# Computed effects of mutations in a minibinder for a Cytophagales acyl-CoA thioester hydrolase

The target site combines two surfaces with different chemical demands. One is an exposed β-strand whose backbone is free to pair with a binder strand, but whose side chains include several positively charged arginines among hydrophobic residues. The other is a short helix and its neighbouring loops, which present a histidine, a glycine, aromatic rings and an acidic group. A binder has to satisfy both at once.

The target is an acyl-CoA thioester hydrolase from Cytophagales, and the binder is a 92-residue minibinder. Every structure and binding outcome below is computed by a structure prediction model; none is measured.

Target sequence: MYSYDTHIRVRYAETDQMGYVYHGNYAAYFEVARTEAFRQLGIRYKDLEADGVGMPVGEIRTRFRRPARYDDLLTVRLLLRQPPEGSRILFEYEIRNEADELLTEGHTLMVFVSMATGRPGAIPADIQAKLAPYFTDDETAGPLTPPKAPTDAPAPAAFLK

Starting binder sequence: DPSLEEVARRFAERYAEYLKRQYGLEDEEIPYSFQIVKSDAEDADPSEDGEDKVLVVFEFDLKRELNIRLEFEIERDSEEDLKEELLAQLAQ

In silico complex, binder last:
Amino acid sequence: MYSYDTHIRVRYAETDQMGYVYHGNYAAYFEVARTEAFRQLGIRYKDLEADGVGMPVGEIRTRFRRPARYDDLLTVRLLLRQPPEGSRILFEYEIRNEADELLTEGHTLMVFVSMATGRPGAIPADIQAKLAPYFTDDETAGPLTPPKAPTDAPAPAAFLK
Amino acid sequence: DPSLEEVARRFAERYAEYLKRQYGLEDEEIPYSFQIVKSDAEDADPSEDGEDKVLVVFEFDLKRELNIRLEFEIERDSEEDLKEELLAQLAQ
Repeated sequence: MYSYDTHIRVRYAETDQMGYVYHGNYAAYFEVARTEAFRQLGIRYKDLEADGVGMPVGEIRTRFRRPARYDDLLTVRLLLRQPPEGSRILFEYEIRNEADELLTEGHTLMVFVSMATGRPGAIPADIQAKLAPYFTDDETAGPLTPPKAPTDAPAPAAFLK
Repeated sequence: DPSLEEVARRFAERYAEYLKRQYGLEDEEIPYSFQIVKSDAEDADPSEDGEDKVLVVFEFDLKRELNIRLEFEIERDSEEDLKEELLAQLAQ
């Protein structure tokens, strides 16, 4: 399993009149966590695009348990519980405050696409190699994870990162 | 005093408009749905209605390119707190 923690201080502009973070801002917190995790792995989105590979978001799910508040110091934990499969990678997220309360859970389903064709393509081999040490074979037979991400969604456009 | 269903409907309508602005879809309609689901323990604990959870789920379809899903998990006796939270978000 791969895991990476990012810390974000909630700014006033991100909150409503109750001091609660607007629900649309959580997607941005997830994106920060993805960007920092990939950077830690030595992967930059700009370099993927220079190689003709896009990684648009196909699905965002956010489950709210308690609101984040202005001036909270959030720990955004990115989790990759299973290796990438096919053209898809499922990132999961947990957001906690300084009191270690679980405020929010979420996931983003990312799809690797060829920028030349706009269609789903193979996950770059160097990304698989960089993630491989976090997924050890412990002698169990067969697949350890569900075989695929949801198959009913088309390849998403690259207007979200 | 609006019901949770009425507040959720108003939230979904305003959040769809927010998404139009966020994604440059102002000339489009964003299909959406919501549902309010009472979540029981698998044991079917019939005497513990005050401990039941409520899940309010919203889904938004941005033209088949992105699916956005918001889920609010609350204790059943906290519905008024959720209504206040959703109404506060409408003030934006």

In the starting model, binder strand 3 (N67 to E73) pairs through its backbone with the target strand from G58 to F64. Binder helices 1 and 2 cover target residues M18 to G24. This starting design is the first template, and each candidate is compared with the template current at that point.

## E71K

Under the E71K variant, interaction with the target is predicted to be strongly disfavoured. Binder E71 lies in strand 3, where it forms a salt bridge with target R63 and pairs through its backbone with T62 and F64. In the shifted pose, K71 pairs with I60 and T62 instead and sits close to target R61, a like charge. Repulsion between lysine and this arginine-rich strand probably contributes to the loss. Binder L66 also gives up its packing on V57, E59 and I60. The template is unchanged.

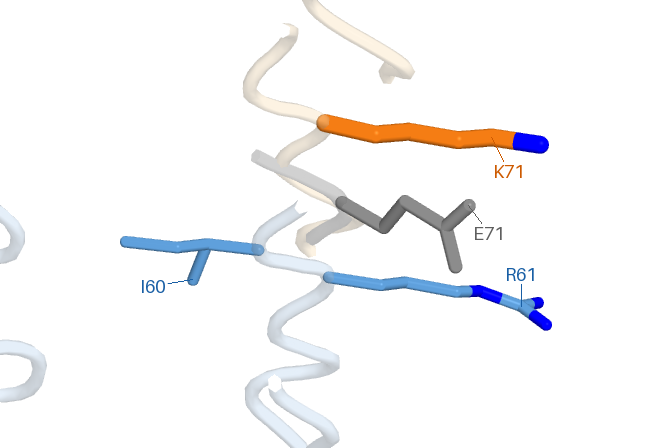
Close-up of E71K with target residues I60 and R61; the old side chain is gray, the new one orange and the target's residues blue. Each close-up shows one of several predicted models, with close polar atoms joined by dashes; only those that persist from model to model count as bonds in the text.

## F72L

It is F72L that is being evaluated, and the resulting binder is predicted to be a far looser binder of the target than the template. F72, in binder strand 3, packs on target H23 and F64. L72 keeps F64 but loses H23, plausibly because leucine is smaller and has no aromatic ring. The pose shifts as well: binder R69 and E71 gain backbone pairing with G58 and I60, while Y23 loses L160 and L66 loses V57 and E59. The template stays as it was.

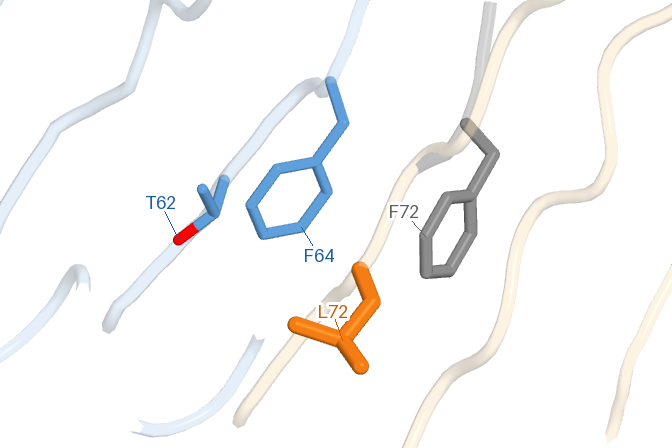
Close-up of F72L with target residues T62 and F64.

## L55G, L70Q, E85A and A88V

After L55G, L70Q, E85A and A88V together, the binder is predicted to show a large loss in affinity relative to the template. The model finds no reliable placement for this candidate, so its new contacts cannot be read. In the template, L70 packs on target F64, E85 packs on Y20 and H23 and hydrogen-bonds to H23, A88 packs on M18, and L55 only grazes R63. Putting a polar amide against F64 may be one source of trouble, but nothing here separates the four mutations. None is carried forward.

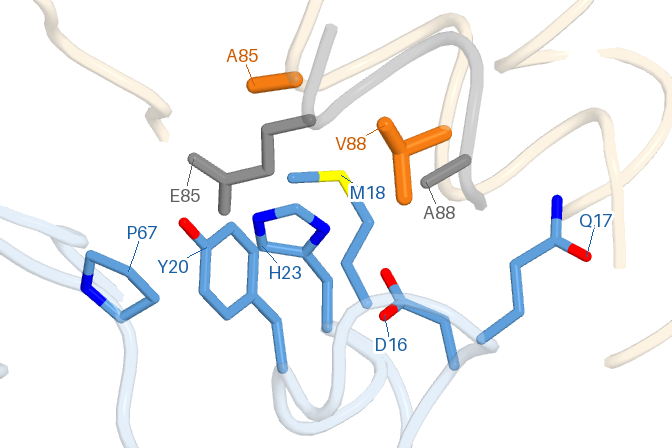
Close-up of A88V and E85A with target residues D16, Q17, M18, Y20, H23 and P67.

## L70Y

For L70Y, the predicted effect is strongly unfavorable for binding. This mutation stands alone at the strand 3 position where the template's leucine packs on target F64. Again the model offers no trustworthy pose, so the contacts of Y70 remain unknown. Tyrosine is bulkier than leucine and carries a hydroxyl, and the space beside F64 may not accommodate it. The template is retained.

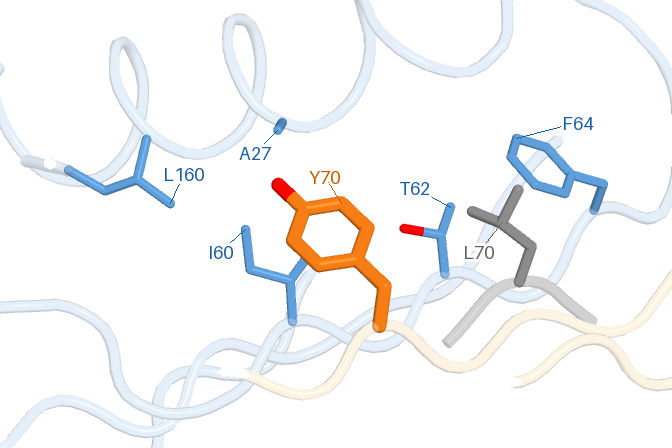
Close-up of L70Y, laid onto the template's pose, with target residues A27, I60, T62, F64 and L160.

## Y18F, F72V, Q89R and Q92N

With Y18F, F72V, Q89R and Q92N, the binder is expected to bind much less tightly. F18, in helix 1, still packs on target G24, as Y18 does. V72 keeps F64 but loses H23. In helix 2, Q89 hydrogen-bonds to D16 and to the backbone of H23, whereas R89 makes only slight contact with D16, Y22 and H23. Beyond that helix, N92 loses the packing of Q92 on Y22. Shorter side chains at 72 and 92 could account for part of the lost contact, though the four effects cannot be divided. The template does not change.

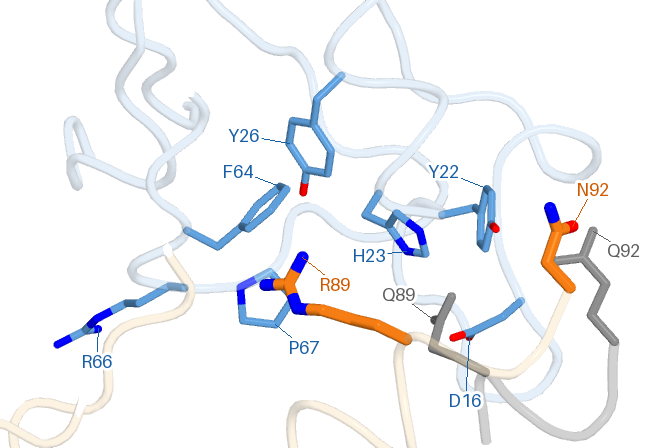
Close-up of Q89R and Q92N with target residues D16, Y22, H23, Y26, F64, R66 and P67.

## F11R, L55M, R64W and E73D

If one had to sum up F11R, L55M, R64W and E73D in a phrase, it would be much worse, as a prediction. In the template, E73 forms salt bridges with target R63 and R65 and pairs through its backbone with F64. F11 makes light contact with H23, L55 does the same with R63, and R64 has no steady target contact. No dependable pose emerges for the quadruple variant, so the contacts do not explain the result or identify the mutation responsible. The template stands.

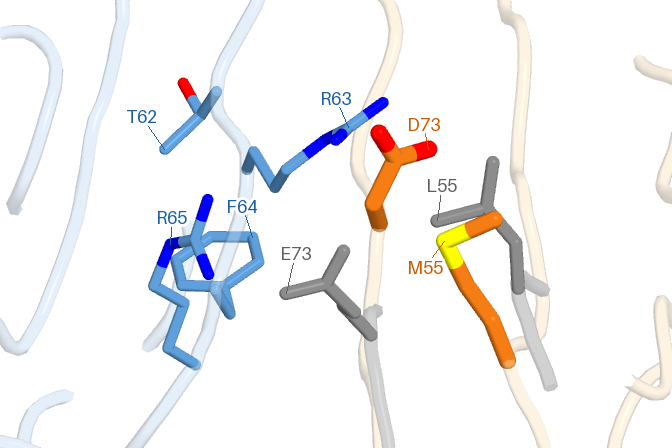
Close-up of E73D and L55M, laid onto the template's pose, with target residues T62, R63, F64 and R65.

## E85F

Under the E85F variant, interaction with the target is predicted to be disfavoured. E85, in binder helix 2, packs on target Y20 and H23 and also hydrogen-bonds to H23. F85 keeps only the packing on Y20. A phenylalanine side chain cannot replace the lost hydrogen bond, which is a likely part of the cost. In the shifted pose, binder Y15 gains packing on H23 while F72 loses it. The mutation is not adopted.

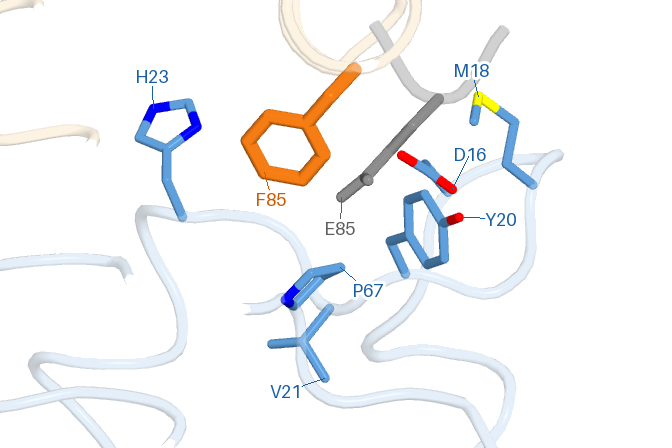
Close-up of E85F with target residues D16, M18, Y20, V21, H23 and P67.

## Y18F, F72V, E73V and Q92N

It is the set Y18F, F72V, E73V and Q92N that is being evaluated, and the resulting binder is predicted to be a far looser binder of the target than the template. Three of these mutations also appear in the earlier set with Q89R; here E73V takes that one's place. The template residues supply packing on G24 (Y18), on H23 and F64 (F72) and on Y22 (Q92), plus the E73 salt bridges to R63 and R65. The model gives no reliable pose, so the fate of these contacts is unknown and no single mutation can be blamed. The template is kept.

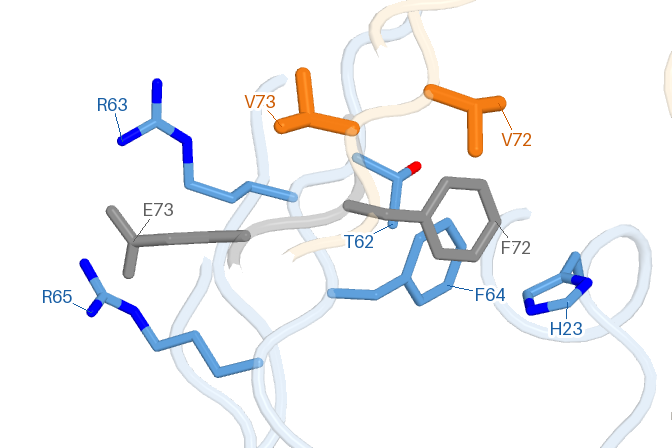
Close-up of E73V and F72V, laid onto the template's pose, with target residues H23, T62, R63, F64 and R65.

## L55A

After L55A, the binder is predicted to show a large loss in affinity relative to the template. L55 sits in binder strand 2 and only grazes target R63; A55 has no steady contact at all. Elsewhere, Y23 loses L160, L66 loses E59 and E85 loses its hydrogen bond to H23, while Y15 gains H23 and S33 gains F159. So small a direct contact does not explain so large an effect. The template remains in place.

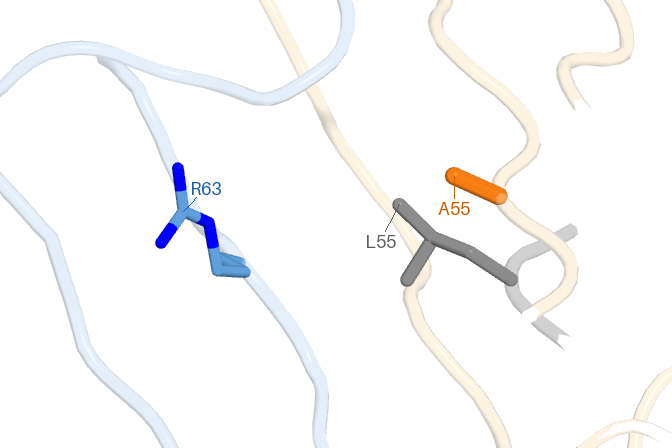
Close-up of L55A with target residue R63.

## E71D

For E71D, the predicted effect is unfavorable for binding, though less severely so than for E71K. D71 keeps the negative charge, the packing on target R63 and the backbone pairing with T62 and F64. Its salt bridge, however, is with R61 rather than R63. Aspartate's shorter side chain may hold this arginine-rich surface less well. L66 also loses its packing on E59 and I60. The template keeps E71.

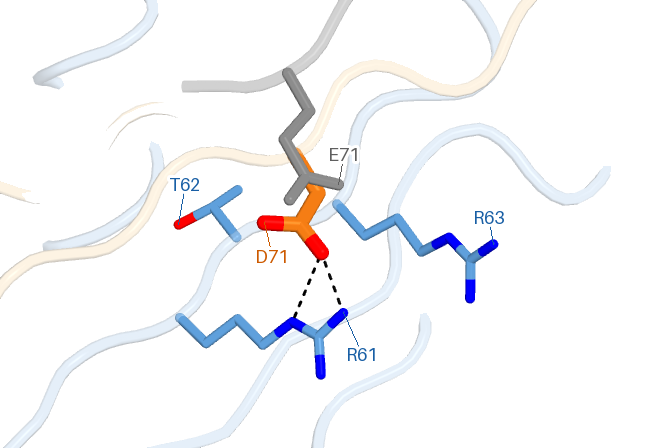
Close-up of E71D with target residues R61, T62 and R63.

## L55V, R64W, F72H and Q89E

With L55V, R64W, F72H and Q89E, the binder is expected to bind less tightly. H72 retains packing on target H23 and F64 and adds a hydrogen bond to H23. E89 keeps its hydrogen bond to the H23 backbone and gains one to the H23 side chain, but loses the bond that Q89 makes to D16. Two negative charges would disfavour each other there, a possible partial reason. V55 and W64 make no steady target contact. Y23 also loses L160, and L66 loses E59 and I60. The mutations remain unresolved individually, and the template is unchanged.

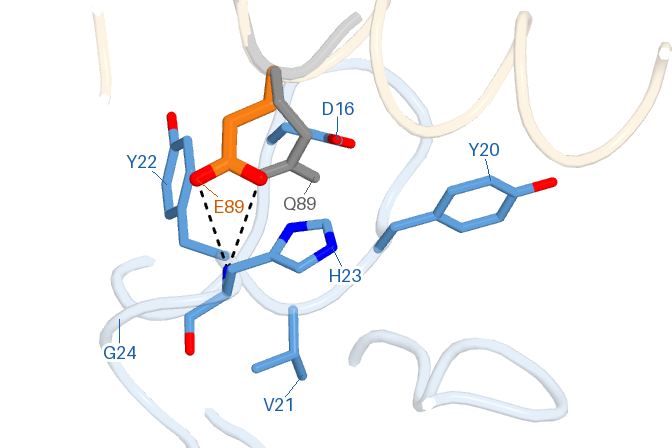
Close-up of Q89E with target residues D16, Y20, V21, Y22, H23 and G24.

## E73I

In a word, E73I is predicted to be better. The mutation gives up the salt bridges from E73 to target R63 and R65, yet I73 keeps the backbone pairing with F64 and packs on R63. Isoleucine may gain by resting against the nonpolar part of the arginine side chain without a charge to bury. In helix 2, Q89 also gains packing on D16 and a hydrogen bond to the backbone of V21. E73I is carried forward, and the design containing it is the new template.

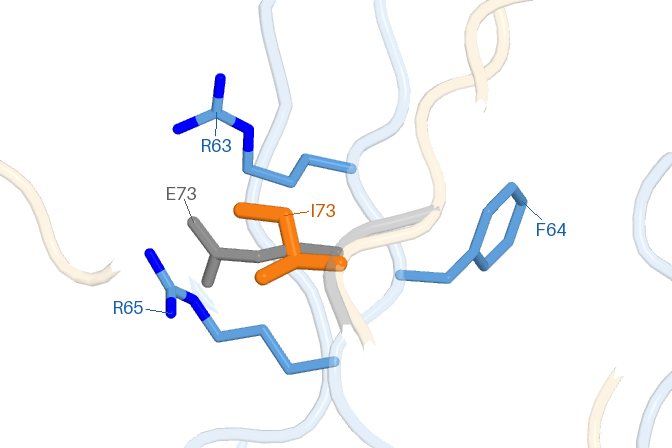
Close-up of E73I with target residues R63, F64 and R65.

## E48Q

Under the E48Q variant, interaction with the target is predicted to be essentially unaffected. E48 lies in a binder loop and touches target R63 only lightly; Q48 has no steady contact. Losing a negative charge here seems to matter little, presumably because the original contact is so slight. The template keeps E48.

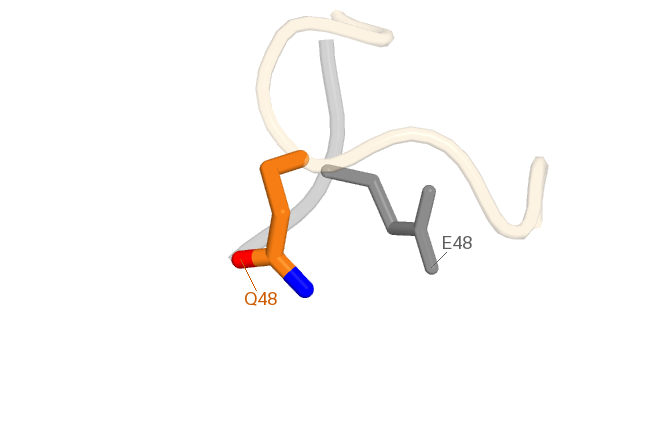
Close-up of E48Q, with no target residue close enough to be drawn.

## D1E, L66N, A88S and A91E

It is the set D1E, L66N, A88S and A91E that is being evaluated, and the resulting binder is predicted to be a looser binder of the target than the template. L66, in the loop before strand 3, packs on target V57, G58, E59 and I60; N66 instead hydrogen-bonds to the backbone of A157. Exchanging a hydrophobic side chain for a polar one plausibly weakens this anchor. N67 loses its backbone pairing with G58 and I60, while R69, E71 and I73 gain pairings with G58, I60 and T62, as if the strand had slipped. S88 keeps M18 and adds a hydrogen bond to D16, E91 grazes Q17, and E1 has no steady contact. The contributions cannot be separated, and the template is retained.

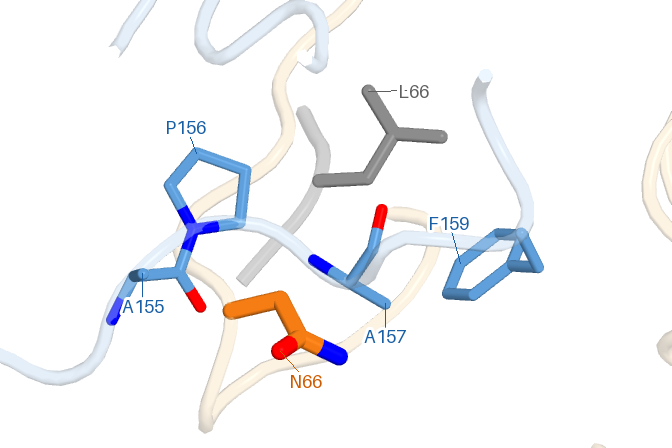
Close-up of L66N with target residues A155, P156, A157 and F159.

## F11Y, R14N, Y18F and P46I

After F11Y, R14N, Y18F and P46I, the binder is predicted to show a gain in affinity over the template. In helix 1, Y11 keeps the packing of F11 on target H23 and adds a hydrogen bond to it, a plausible benefit of tyrosine's hydroxyl. F18 still packs on G24, and neither N14 nor I46 has a steady target contact. Y15 gains packing on H23, while Q89 loses its packing on D16 and a hydrogen bond to H23. The gain belongs to the set, as no mutation is tested alone. All four join E73I in the new template.

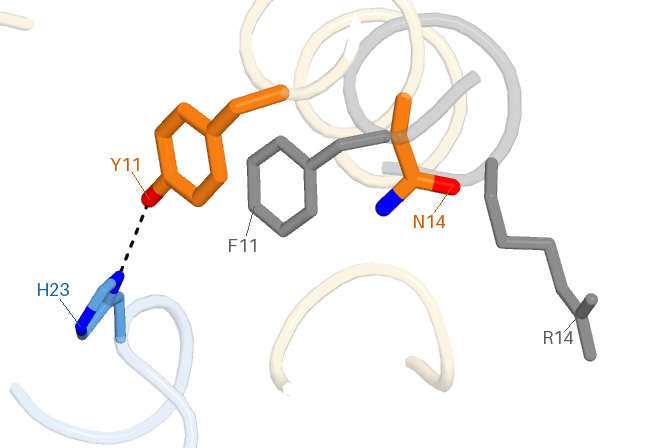
Close-up of F11Y and R14N with target residue H23.

## N67K

For N67K, the predicted effect is neutral for binding. N67, at the start of binder strand 3, pairs through its backbone with target G58 and I60, and K67 does the same. Since these bonds do not involve the side chain, a change of side chain may be tolerated. The template keeps N67.

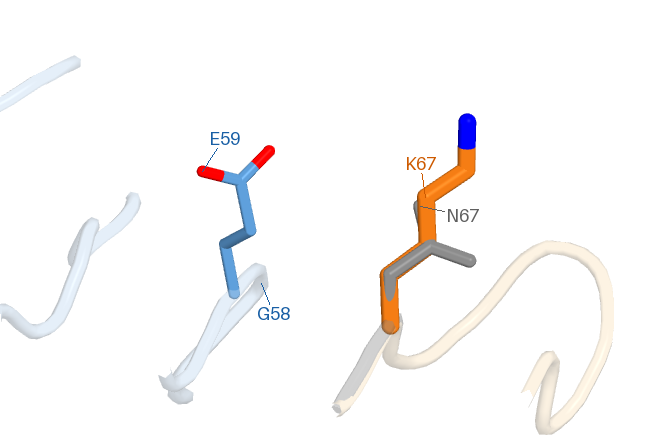
Close-up of N67K with target residues G58 and E59.

## E48A, N67L, L70A and A88T

With E48A, N67L, L70A and A88T, the binder is expected to bind less tightly. L67 keeps the backbone pairing and adds packing on target E59, and T88 packs on D16 and Q17 as well as M18. A70, by contrast, merely brushes T62 and F64 where L70 packs on F64; alanine's small size is a likely reason for that lost contact. A48 loses a light contact with R65, Y15 loses H23, and binder D45 comes near target E105, a like charge. The set does not show which change dominates, and the template is not replaced.

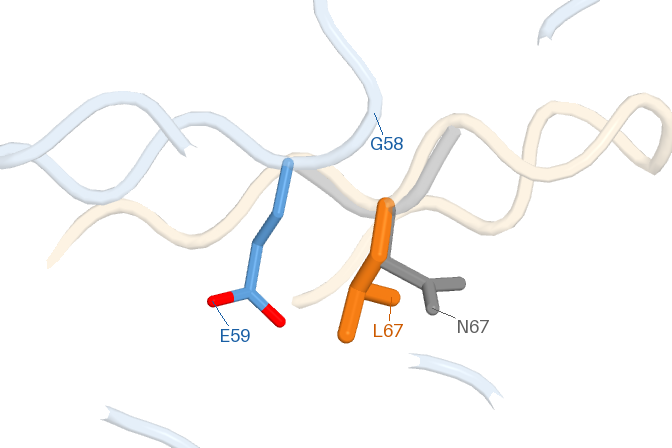
Close-up of N67L with target residues G58 and E59.

## The best design

The best design is the template carrying E73I, F11Y, R14N, Y18F and P46I. It is predicted to bind far better than the starting design, with a confidently modelled interface.

Final binder sequence: DPSLEEVARRYAENYAEFLKRQYGLEDEEIPYSFQIVKSDAEDADISEDGEDKVLVVFEFDLKRELNIRLEFIIERDSEEDLKEELLAQLAQ

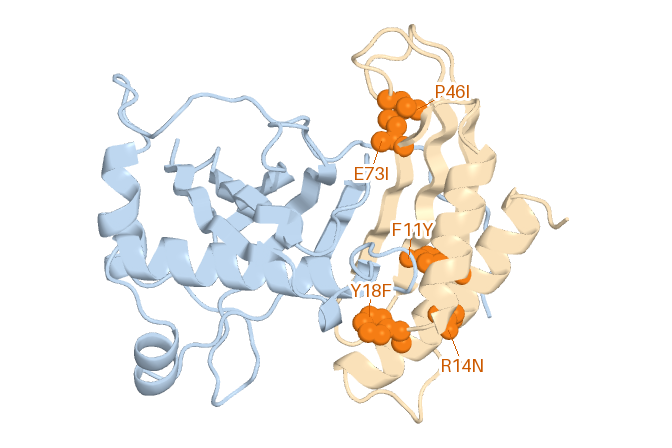
The whole final complex, with the target pale blue, the binder pale orange and the side chains that differ from the start shown as orange spheres.

## What this target wants from a binder

The predictions favor a binder strand that pairs with target residues G58 to F64 and places a suitable side chain at each position. Position 71 favors glutamate beside R63: aspartate alone is worse, and lysine alone is much worse. Position 73 favors isoleucine over glutamate, so a negative charge is not needed opposite every arginine. Aspartate and valine at 73 appear only in losing sets and remain unresolved.

Hydrophobic contact with F64 also matters. Position 70 favors leucine; tyrosine alone is much worse, while glutamine and alanine fall within losing sets. Position 72 favors phenylalanine, which reaches both F64 and H23. Leucine alone is much worse, and valine and histidine occur only in losing sets. L66 appears to be a useful hydrophobic anchor, although asparagine there is tested only in company.

On the helical side, E85 is favored over phenylalanine for its contacts with Y20 and H23. Q89 is best kept for its hydrogen bonds to D16 and the H23 backbone, and a small alanine at 88 for its fit on M18, though the alternatives at both come only in losing sets. Tyrosine at 11 suits H23 within a winning set. Phenylalanine at 18 appears in both winning and losing sets, so its own effect is unclear.

Positions 48 and 67 tolerate E48Q and N67K, which makes them reasonable places to vary for other reasons. L55 deserves caution: alanine there is predicted to be very costly despite minimal target contact. Above all, the predictions favor avoiding positive charge at 71, extra bulk at 70 and loss of the aromatic ring at 72.